The target was a bacterial UspA domain-containing protein, with this sequence: MIYRPKAGDFKNKPTPLDDRGGMSQEKILVPLGPDSRDLKAVHHALALAKRVKARVYLLFFRDASLKHGTPSLVEDACTEVIQTACEDGLQVSYHISESNYEDELLSVIESKHIDLIVMNHTETGLEKAIRRIIPLISCQVVQVRDKNDINFLS

The starting design was a 72-residue minibinder: DDDDDEEIIELILDAVELIRRFMRDSDLDVIKKDGRTTRFNDDTGGVVAAIAALFLFLYRVIKRKQKKKKKQ

Computed backbone of the complex, before any changes:
């Protein structure tokens, strides 16, 4: 078993001593499957984070059956959205995973202390994975679903 | 007493307005701990129910903002 944390990453920015009290900045996770084509969950999570000053984590899953390192279409579509959000002062980070949905979700939720998951409505394995792990997590899970009759003029 | 009440009310009104904006373009579903899904639409009852379902997250936001004010 090889365990090796990266040296120096935790020392780039010292933590202020007065952040004690058990209440830290809220963290929002947006998991995105390899076949995701909808950015609504990303946009909603960023809008919420801007209002309440939360941090956003984007978790991109790649299809393990494809050639390693092949980015999904949603990763490419998010590049400008992420850059714009960071330039606006939002704290946005991303992670790319080729791992199993359940294992990666549990790992990220625990290691980043996720308070809220925002995701698109989907019929893929991502929703099934969330439903299987939800008894094991303490964070809220919200799905964003398209309206069948969207009227942009009303 | 008066200042604390007004700020808590403003935070609640902000959360209500934020959720209303989310639900203008999309419907929200909350996945419960037992695996069931509760769907909310954009009428007033749906917005109130969505706020109640997200209570723990919003409660943490309110408590964090109150703690920041104590540090000032």
């Amino acid at each position: 078993m090889i365990y090796r944390p990266k040296a120096g990453d935790f020392k780039n920015k010292p933590t202020p001593l007065d952040d004690r009290g058990g209440m830290s900045q809220e963290k929002i996770l947006v998991p995105l499957g390899p076949d995701s084509r909808d950015l609504k969950a990303v946009h909603h999570a960023l809008a919420l984070a801007k209002r309440v000053k939360a941090r956003v984590y984007l978790l991109f899953f790649r299809d393990a059956s494809l050639k390693h390192g092949t980015p999904s279409l949603v990763e490419d579509a998010c590049t400008e959205v992420i850059q714009t959000a960071c330039e606006d002062g939002l704290q946005v980070s991303y992670h790319i995973s080729e791992s199993n949905y359940e294992d990666e979700l549990l790992s990220v939720i625990e290691s980043k202390h996720i308070d809220l998951i925002v995701m698109n409505h989907t019929e893929t394995g991502l929703e099934k994975a969330i439903r299987r792990i939800i008894p094991l997590i303490s964070c809220q899970v919200v799905q964003v679903r398209d309206k069948n009759d969207i009227n942009f003029l009303s | 007493d008066d200042d604390d009440d007004e700020e808590i009310i403003e935070l609640i009104l902000d959360a209500v307005e934020l959720i209303r904006r989310f639900m203008r373009d999309s419907d929200l579903d909350v996945i419960k701990k037992d695996g069931r899904t509760t769907r909310f639409n954009d009428d007033t009852g749906g917005v109130v129910a969505a706020i109640a379902a997200l209570f723990l997250f919003l409660y943490r936001v309110i408590k964090r903002k109150q703690k920041k004010k104590k540090k000032q």

The site combined a strand of the target, Q140 to D146, with a neighbouring helix bearing H44, A47, L48 and R51. The binder's first strand paired with the target strand, and its first helix lay against the target helix. Its second strand reached target R131, while its third helix covered target E26, D115 and L116.

All structures and effects described here were computed, and none has been confirmed by experiment. Each design was compared with the reference, meaning the best design up to that point, and mutations always refer to binder residues.

## Design 1

For R21Q/G35A/R36L/L56Y, predicted binding moved downward, and the mutations were dropped. The variant could not be placed confidently on the target. In the reference, binder R21 had sat near the like charge of target R51, the G35 backbone had hydrogen-bonded to target R131, and R36 and L56 had made only glancing contact. Any relief from removing the charge repulsion was apparently outweighed, though no single mutation could be blamed.

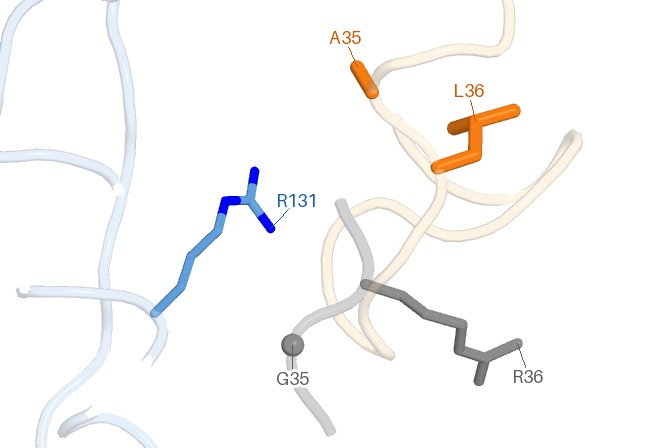
G35A and R36L near target R131, overlaid on the reference pose, with old side chains gray, new ones orange and target residues blue. Each close-up shows one of several predicted models, with close polar atoms joined by dashes; the text goes by what most predictions agree on, which may be fewer bonds.

## Design 2

According to the structural model, T37W decreased binding, and it was not kept. Binder T37, on the second strand, had hydrogen-bonded to target R131. Tryptophan removed the hydroxyl and added a large ring, either of which might explain why no reliable pose emerged.

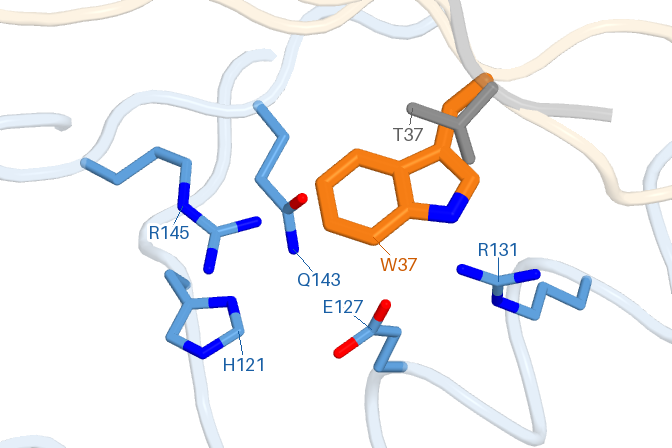
T37W with target H121, E127, R131, Q143 and R145.

## Design 3

The computed verdict on K33A/G35A/R60K/R64S was reduced binding, so the reference stood. Binder K33 had hydrogen-bonded to the backbone of target I137, and G35 to target R131. On the third helix, R60 and R64 had formed salt bridges with target D115 and E26, respectively. Alanine and serine could hardly reach as far as the long side chains they replaced, but the pose was uncertain and the effects could not be separated.

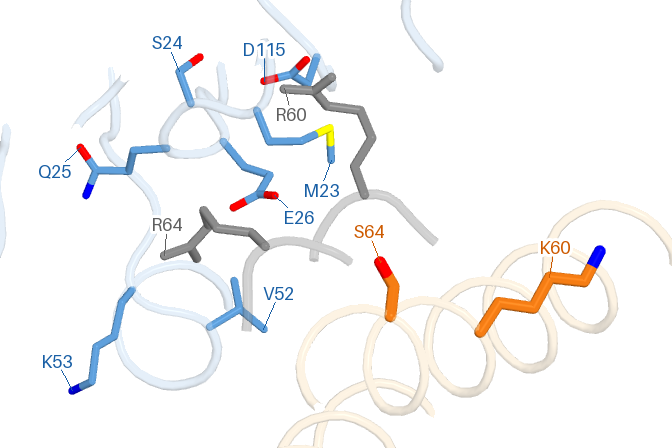
R64S and R60K, overlaid on the reference pose, near target E26, V52, K53 and D115.

## Design 4

F57Y yielded a binder predicted to grip the target less firmly than the reference, and it was discarded. Binder F57 had nestled among target I28, L48 and L116, with E26 and D115 alongside. The model found no convincing placement for the variant. Plausibly, this largely hydrophobic patch had neither room nor a suitable partner for the added hydroxyl.

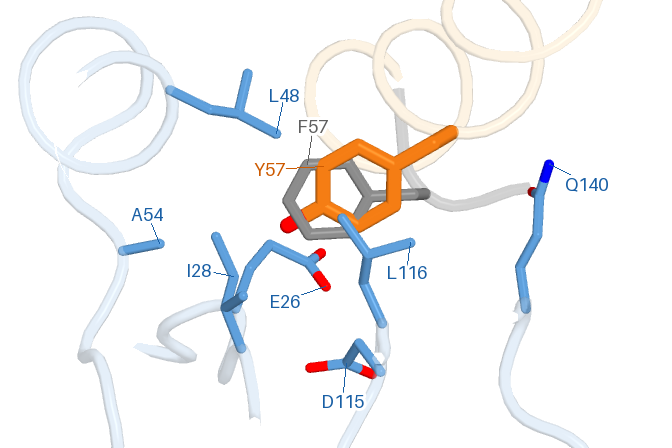
F57Y among target E26, I28, L48, D115 and L116.

## Design 5

With V30R, expected binding went down, and the reference was retained. Binder V30 had only brushed target V141 and V142, so lost contacts hardly explained the uncertain pose. Valine favors strands, however, and a long, charged replacement may have unsettled the paired strand or its packing within the binder.

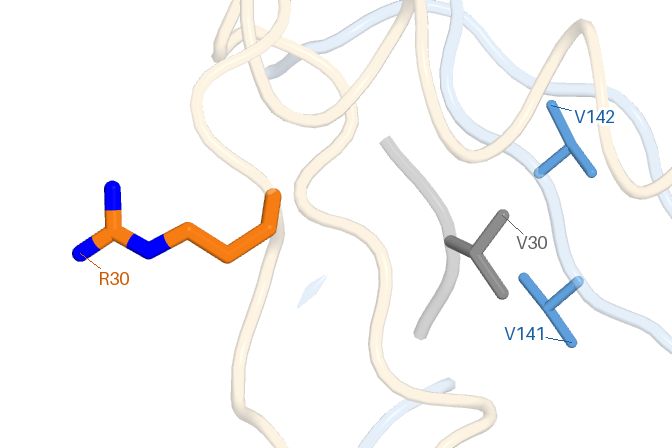
V30R, overlaid on the reference pose, beside target V141 and V142.

## Design 6

The model indicated that R39I decreased binding, and it was set aside. Binder R39, on the second strand, had lain against target R145 despite their shared charge. Removing that repulsion might have looked helpful, yet the variant had no dependable pose. Arginines can stack on one another, and this one may also have supported the binder's fold, but the contacts did not settle the matter.

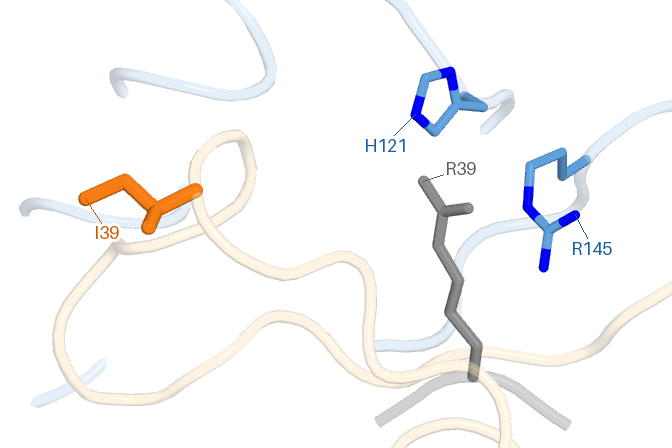
R39I near target H121 and R145.

## Design 7

The verdict on D29F was essentially unchanged predicted binding, and it was not adopted. Binder D29 had made a salt bridge with target R145 and a backbone hydrogen bond with target Q143. Phenylalanine kept the backbone bond and packed against target H121, Q143 and R145. Binder D25 gained a backbone bond to target K147, while binder L28 and R39 lost packing. The salt bridge thus appeared replaceable by aromatic contact.

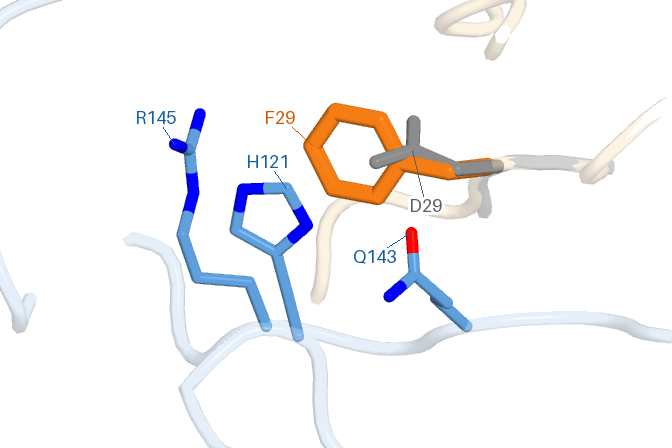
D29F with target H121, Q143 and R145.

## Design 8

D42M gave a binder expected to hold the target about as firmly as the reference, which stayed in place. Binder D42, in a loop, had formed a salt bridge with target K147, whereas methionine merely grazed that lysine. The ion pair probably contributed little, as is common where water competes for the charges.

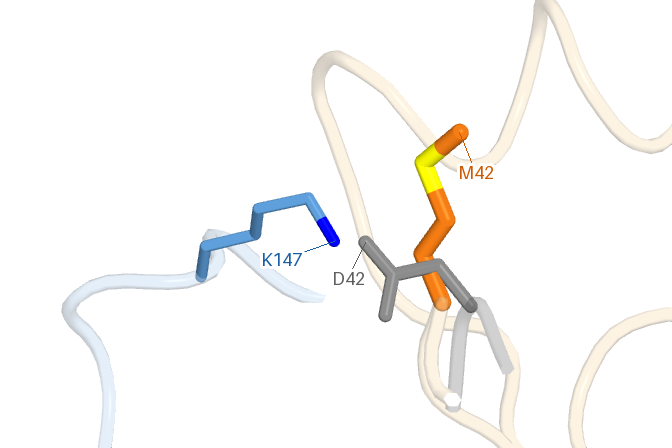
D42M beside target K147.

## Design 9

For D25N/L28Q/A53V/K67S, the direction of modelled binding was downward, and none was retained. Binder L28 had packed on target V142, the A53 backbone had bonded to target Q140, and K67 to the backbone of target G21; D25 had been peripheral. A polar glutamine against V142 was one possible reason for the poorly defined pose, but it was not tested alone.

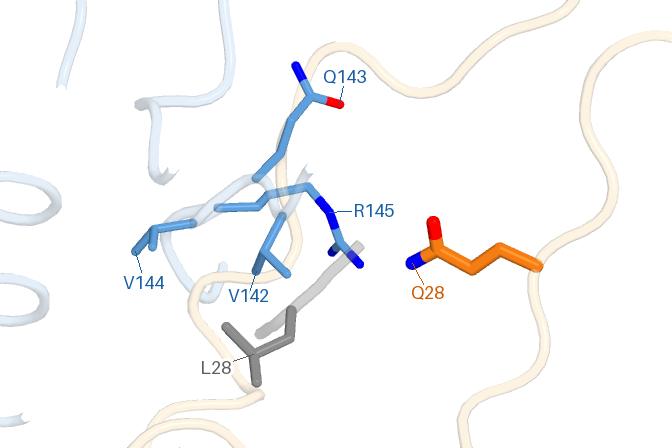
L28Q, overlaid on the reference pose, beside target V142 to R145.

## Design 10

According to the prediction, D14I/R24K/D29N/V61K weakened binding, and the set was rejected. Binder D14 and D29 had formed salt bridges with target R51 and R145, V61 had packed on target E26 and V52, and R24 had scarcely touched the target. No trustworthy pose remained. Since D29F had been tolerated, losing the charge at 29 seemed an insufficient explanation by itself.

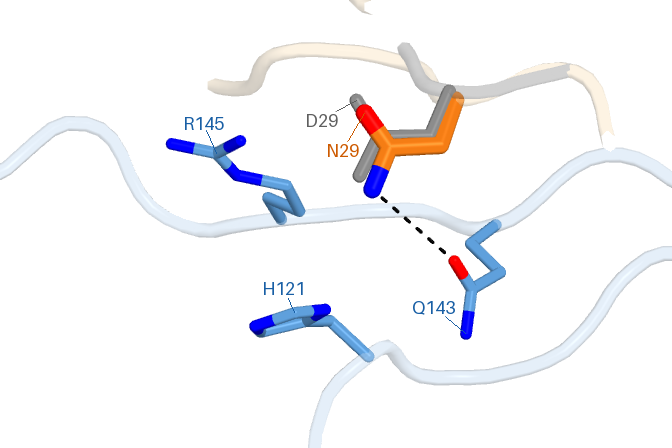
D29N with target H121, Q143 and R145.

## Design 11

The model's verdict on D25S/L28Q/I31T/F57M was reduced binding, leaving the reference as it was. Binder L28, I31 and F57 had all supplied hydrophobic packing, with I31 resting on target R131, I134, V141 and Q143. Making the strand positions polar while removing the aromatic ring probably thinned that packing, although the uncertain pose left each mutation's share unknown.

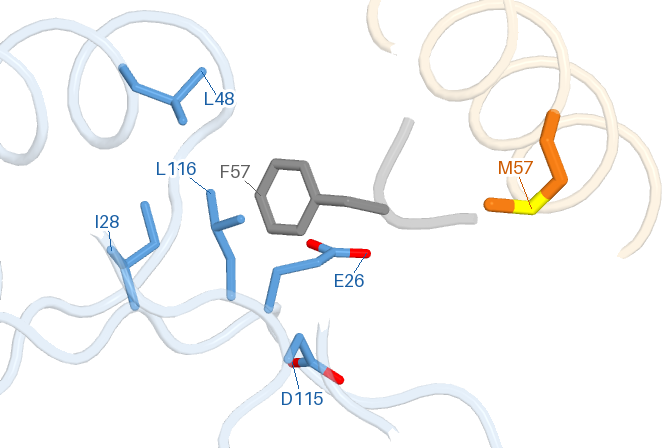
F57M, overlaid on the reference pose, among target E26, I28, L48, D115 and L116.

## Design 12

K33Q produced a binder predicted to grip about as firmly as the reference, and it was not carried forward. Glutamine preserved the hydrogen bond to the backbone of target I137 but gave up the packing on target S138. Elsewhere, binder F22 gained contact with target V144, and binder S26 with target H44. A long hydrogen-bond donor seemed sufficient in this loop, with or without a charge.

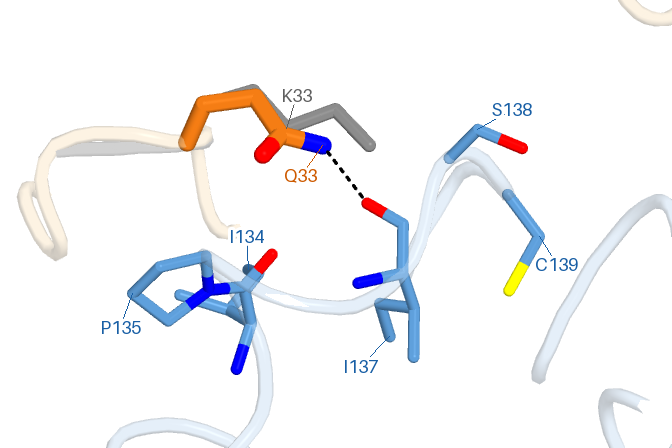
K33Q near target I134, I137 and S138.

## Design 13

K33T/F40V/R60Q/R64V sent predicted binding downward and was dropped. The mutations shortened the binder side chain that had reached target I137 and removed the charges paired with target D115 and E26; binder F40 had been marginal to the interface. The variant could not be positioned reliably. As in design 3, positions 33, 60 and 64 changed together, so their contributions remained entangled.

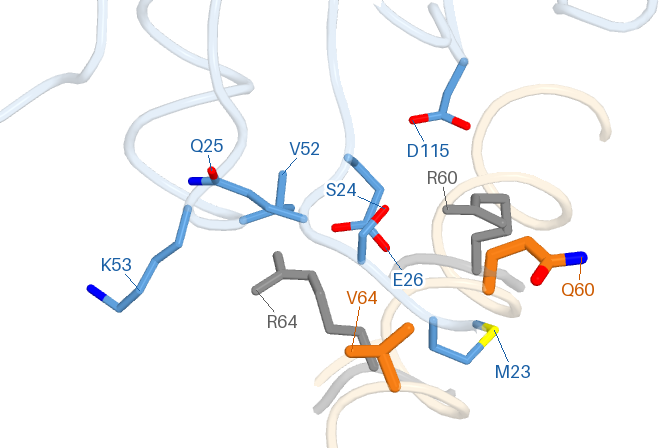
R64V and R60Q, overlaid on the reference pose, near target E26, V52, K53 and D115.

## Design 14

In the structural model, I31D decreased binding, and it was not kept. Binder I31 had paired its backbone with target V141 and laid its side chain against target I134, V141, R131 and Q143. Aspartate is a poor strand former and costly to bury, which probably explained the lack of a credible pose, even with target R131 nearby.

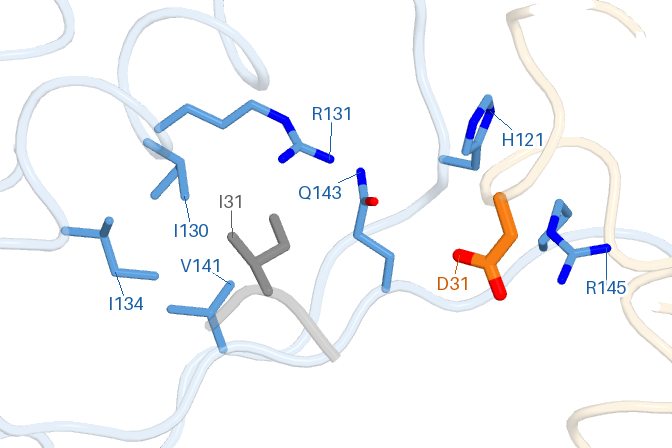
I31D among target R131, I134, V141 and Q143.

## Design 15

The computed verdict on F55N was improved binding, and this design became the reference. Both residues, in the loop before the binder's third helix, made only slight contact with target Q140. The gains lay elsewhere: binder L54 packed on Q140, the L56 backbone hydrogen-bonded to it, and binder S26 bonded to target H44. Asparagine suits turns and may have let its neighbours settle closer.

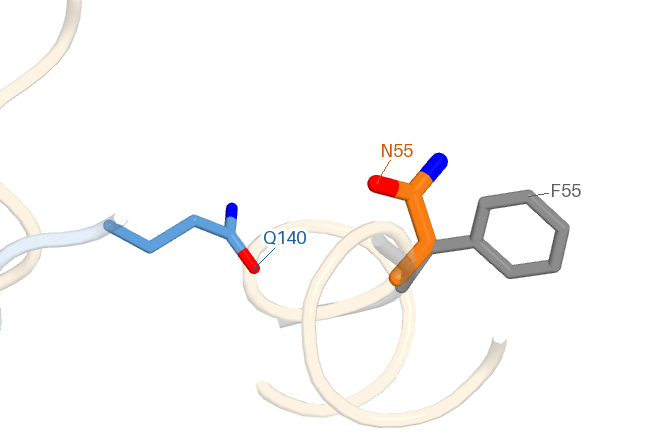
F55N beside target Q140.

## Design 16

L56R yielded a binder predicted to grip more firmly than the F55N reference, which it replaced. Like leucine, arginine packed on target Q140 and bonded to it through the backbone, so the contacts did not explain the gain. A long, polar side chain may simply have suited this polar edge better.

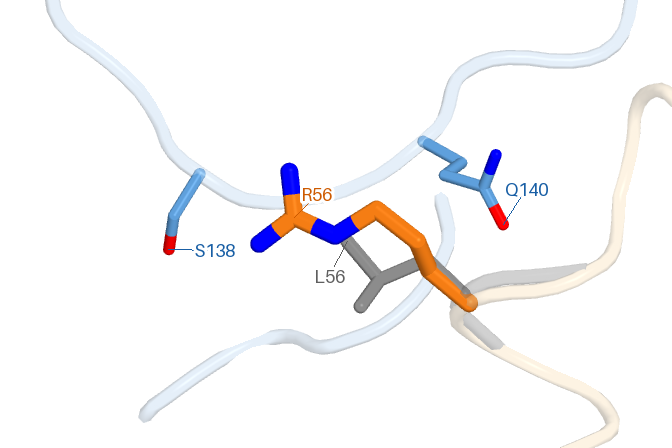
L56R near target S138 and Q140.

## Design 17

With L54Q, predicted binding moved sharply downward, and the F55N/L56R reference stood. Binder L54, on the second helix, had packed against target Q140, and the variant had no well-defined pose. In this background, glutamine apparently could not make up for the loss of leucine's hydrophobic surface.

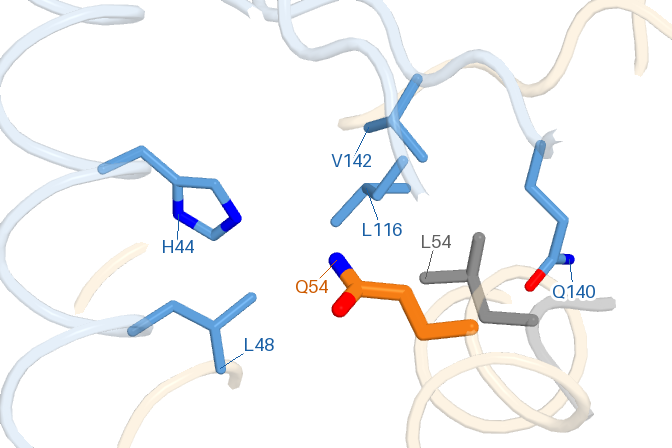
L54Q with target H44, L48, L116, Q140 and V142.

## Design 18

According to the model, A15L/D29Y/L54Q/R60K greatly increased binding, and it became the reference. The binder shifted on the target. L15 packed on target R51, which alanine had not steadily touched; binder L11 and D14 also gained contacts with R51, and L18 with target A47. Y29 kept the backbone bond to target Q143 and packed on target R145 without a salt bridge. Q54 now hydrogen-bonded to target H44 and packed on target L48, L116 and V142.

There were losses too. K60 made no steady contact, giving up the arginine's links to target S24, E26 and D115, and binder F22, S26 and D27 each shed an interaction. No mutation could be credited alone. Still, L54Q had been strongly unfavorable by itself, which suggested that its accompanying mutations allowed a pose in which the amide found a partner.

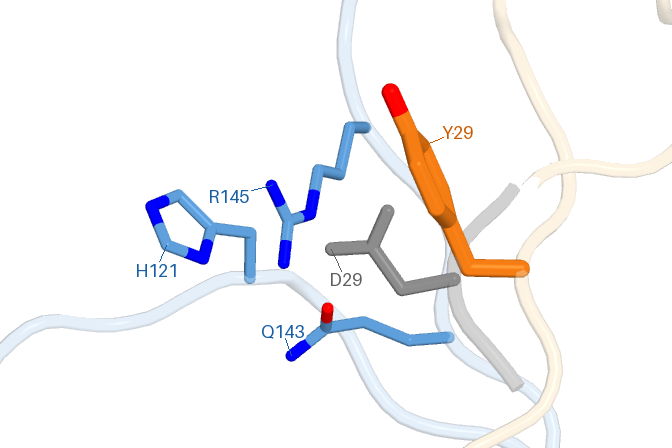
D29Y with target H121, Q143 and R145.

## Design 19

The verdict on T38M was about the same predicted binding, and it was not adopted. Neither threonine nor methionine at this position on the binder's second strand made steady contact with the target, which was consistent with the lack of effect.

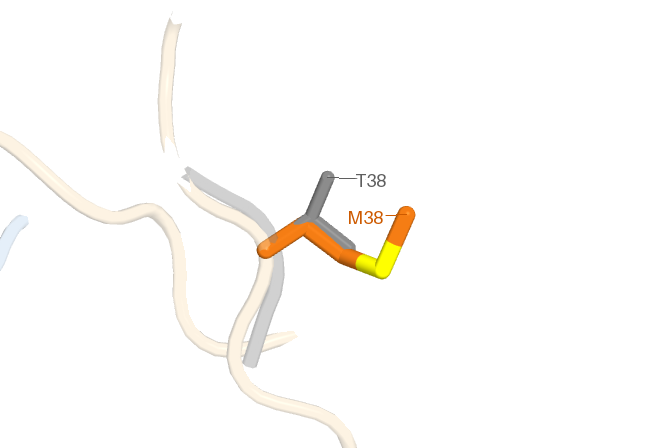
T38M, with no target residue close enough to be drawn.

## What the target favored

The best design overall was design 18, carrying A15L/D29Y/L54Q/F55N/L56R/R60K. It had a confidently modelled interface and was predicted to bind far better than the start.

Its sequence was: DDDDDEEIIELILDLVELIRRFMRDSDLYVIKKDGRTTRFNDDTGGVVAAIAAQNRFLYKVIKRKQKKKKKQ

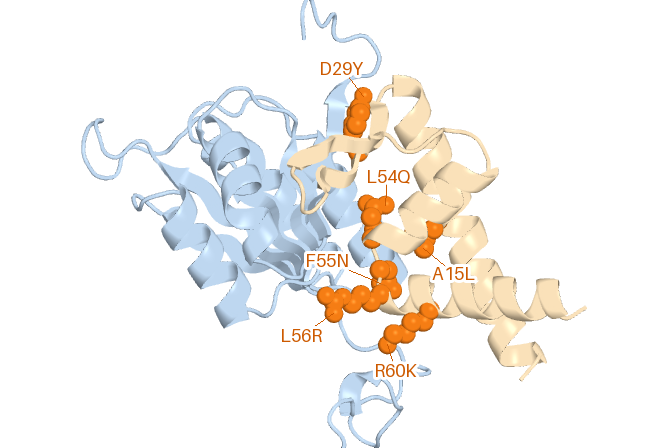
The final complex, with the target pale blue, the binder pale orange and side chains that differ from the start as orange spheres.

The predictions favored a binder that paired with the target's strand, using the backbones of binder 31, 29 and 27 against target V141, Q143 and R145. They preferred a hydrophobic side chain at 31 and accepted an aromatic one at 29. Nearby, they supported a long hydrogen-bond donor at 33 for the backbone of target I137, and a small hydroxyl residue at 37 for target R131.

Along the target's helix, the best model placed binder L11, L15 and L18 against R51, with D14 supplying the countercharge and F22 covering target H44 and V144. Binder Q54 was favored only in the shifted pose, where it reached target H44. Polar residues were preferred at 55 and 56, which ended up near target E26 and, for R56, S138.

The substitutions to avoid, judged singly in the starting design, were V30R, I31D, T37W, R39I and F57Y, while the salt bridges from binder 29 and 42 appeared dispensable. Such preferences could depend on the pose: binder F57 ended up against target M23, away from its original patch, and the predicted value of glutamine at 54 reversed with the mutations around it.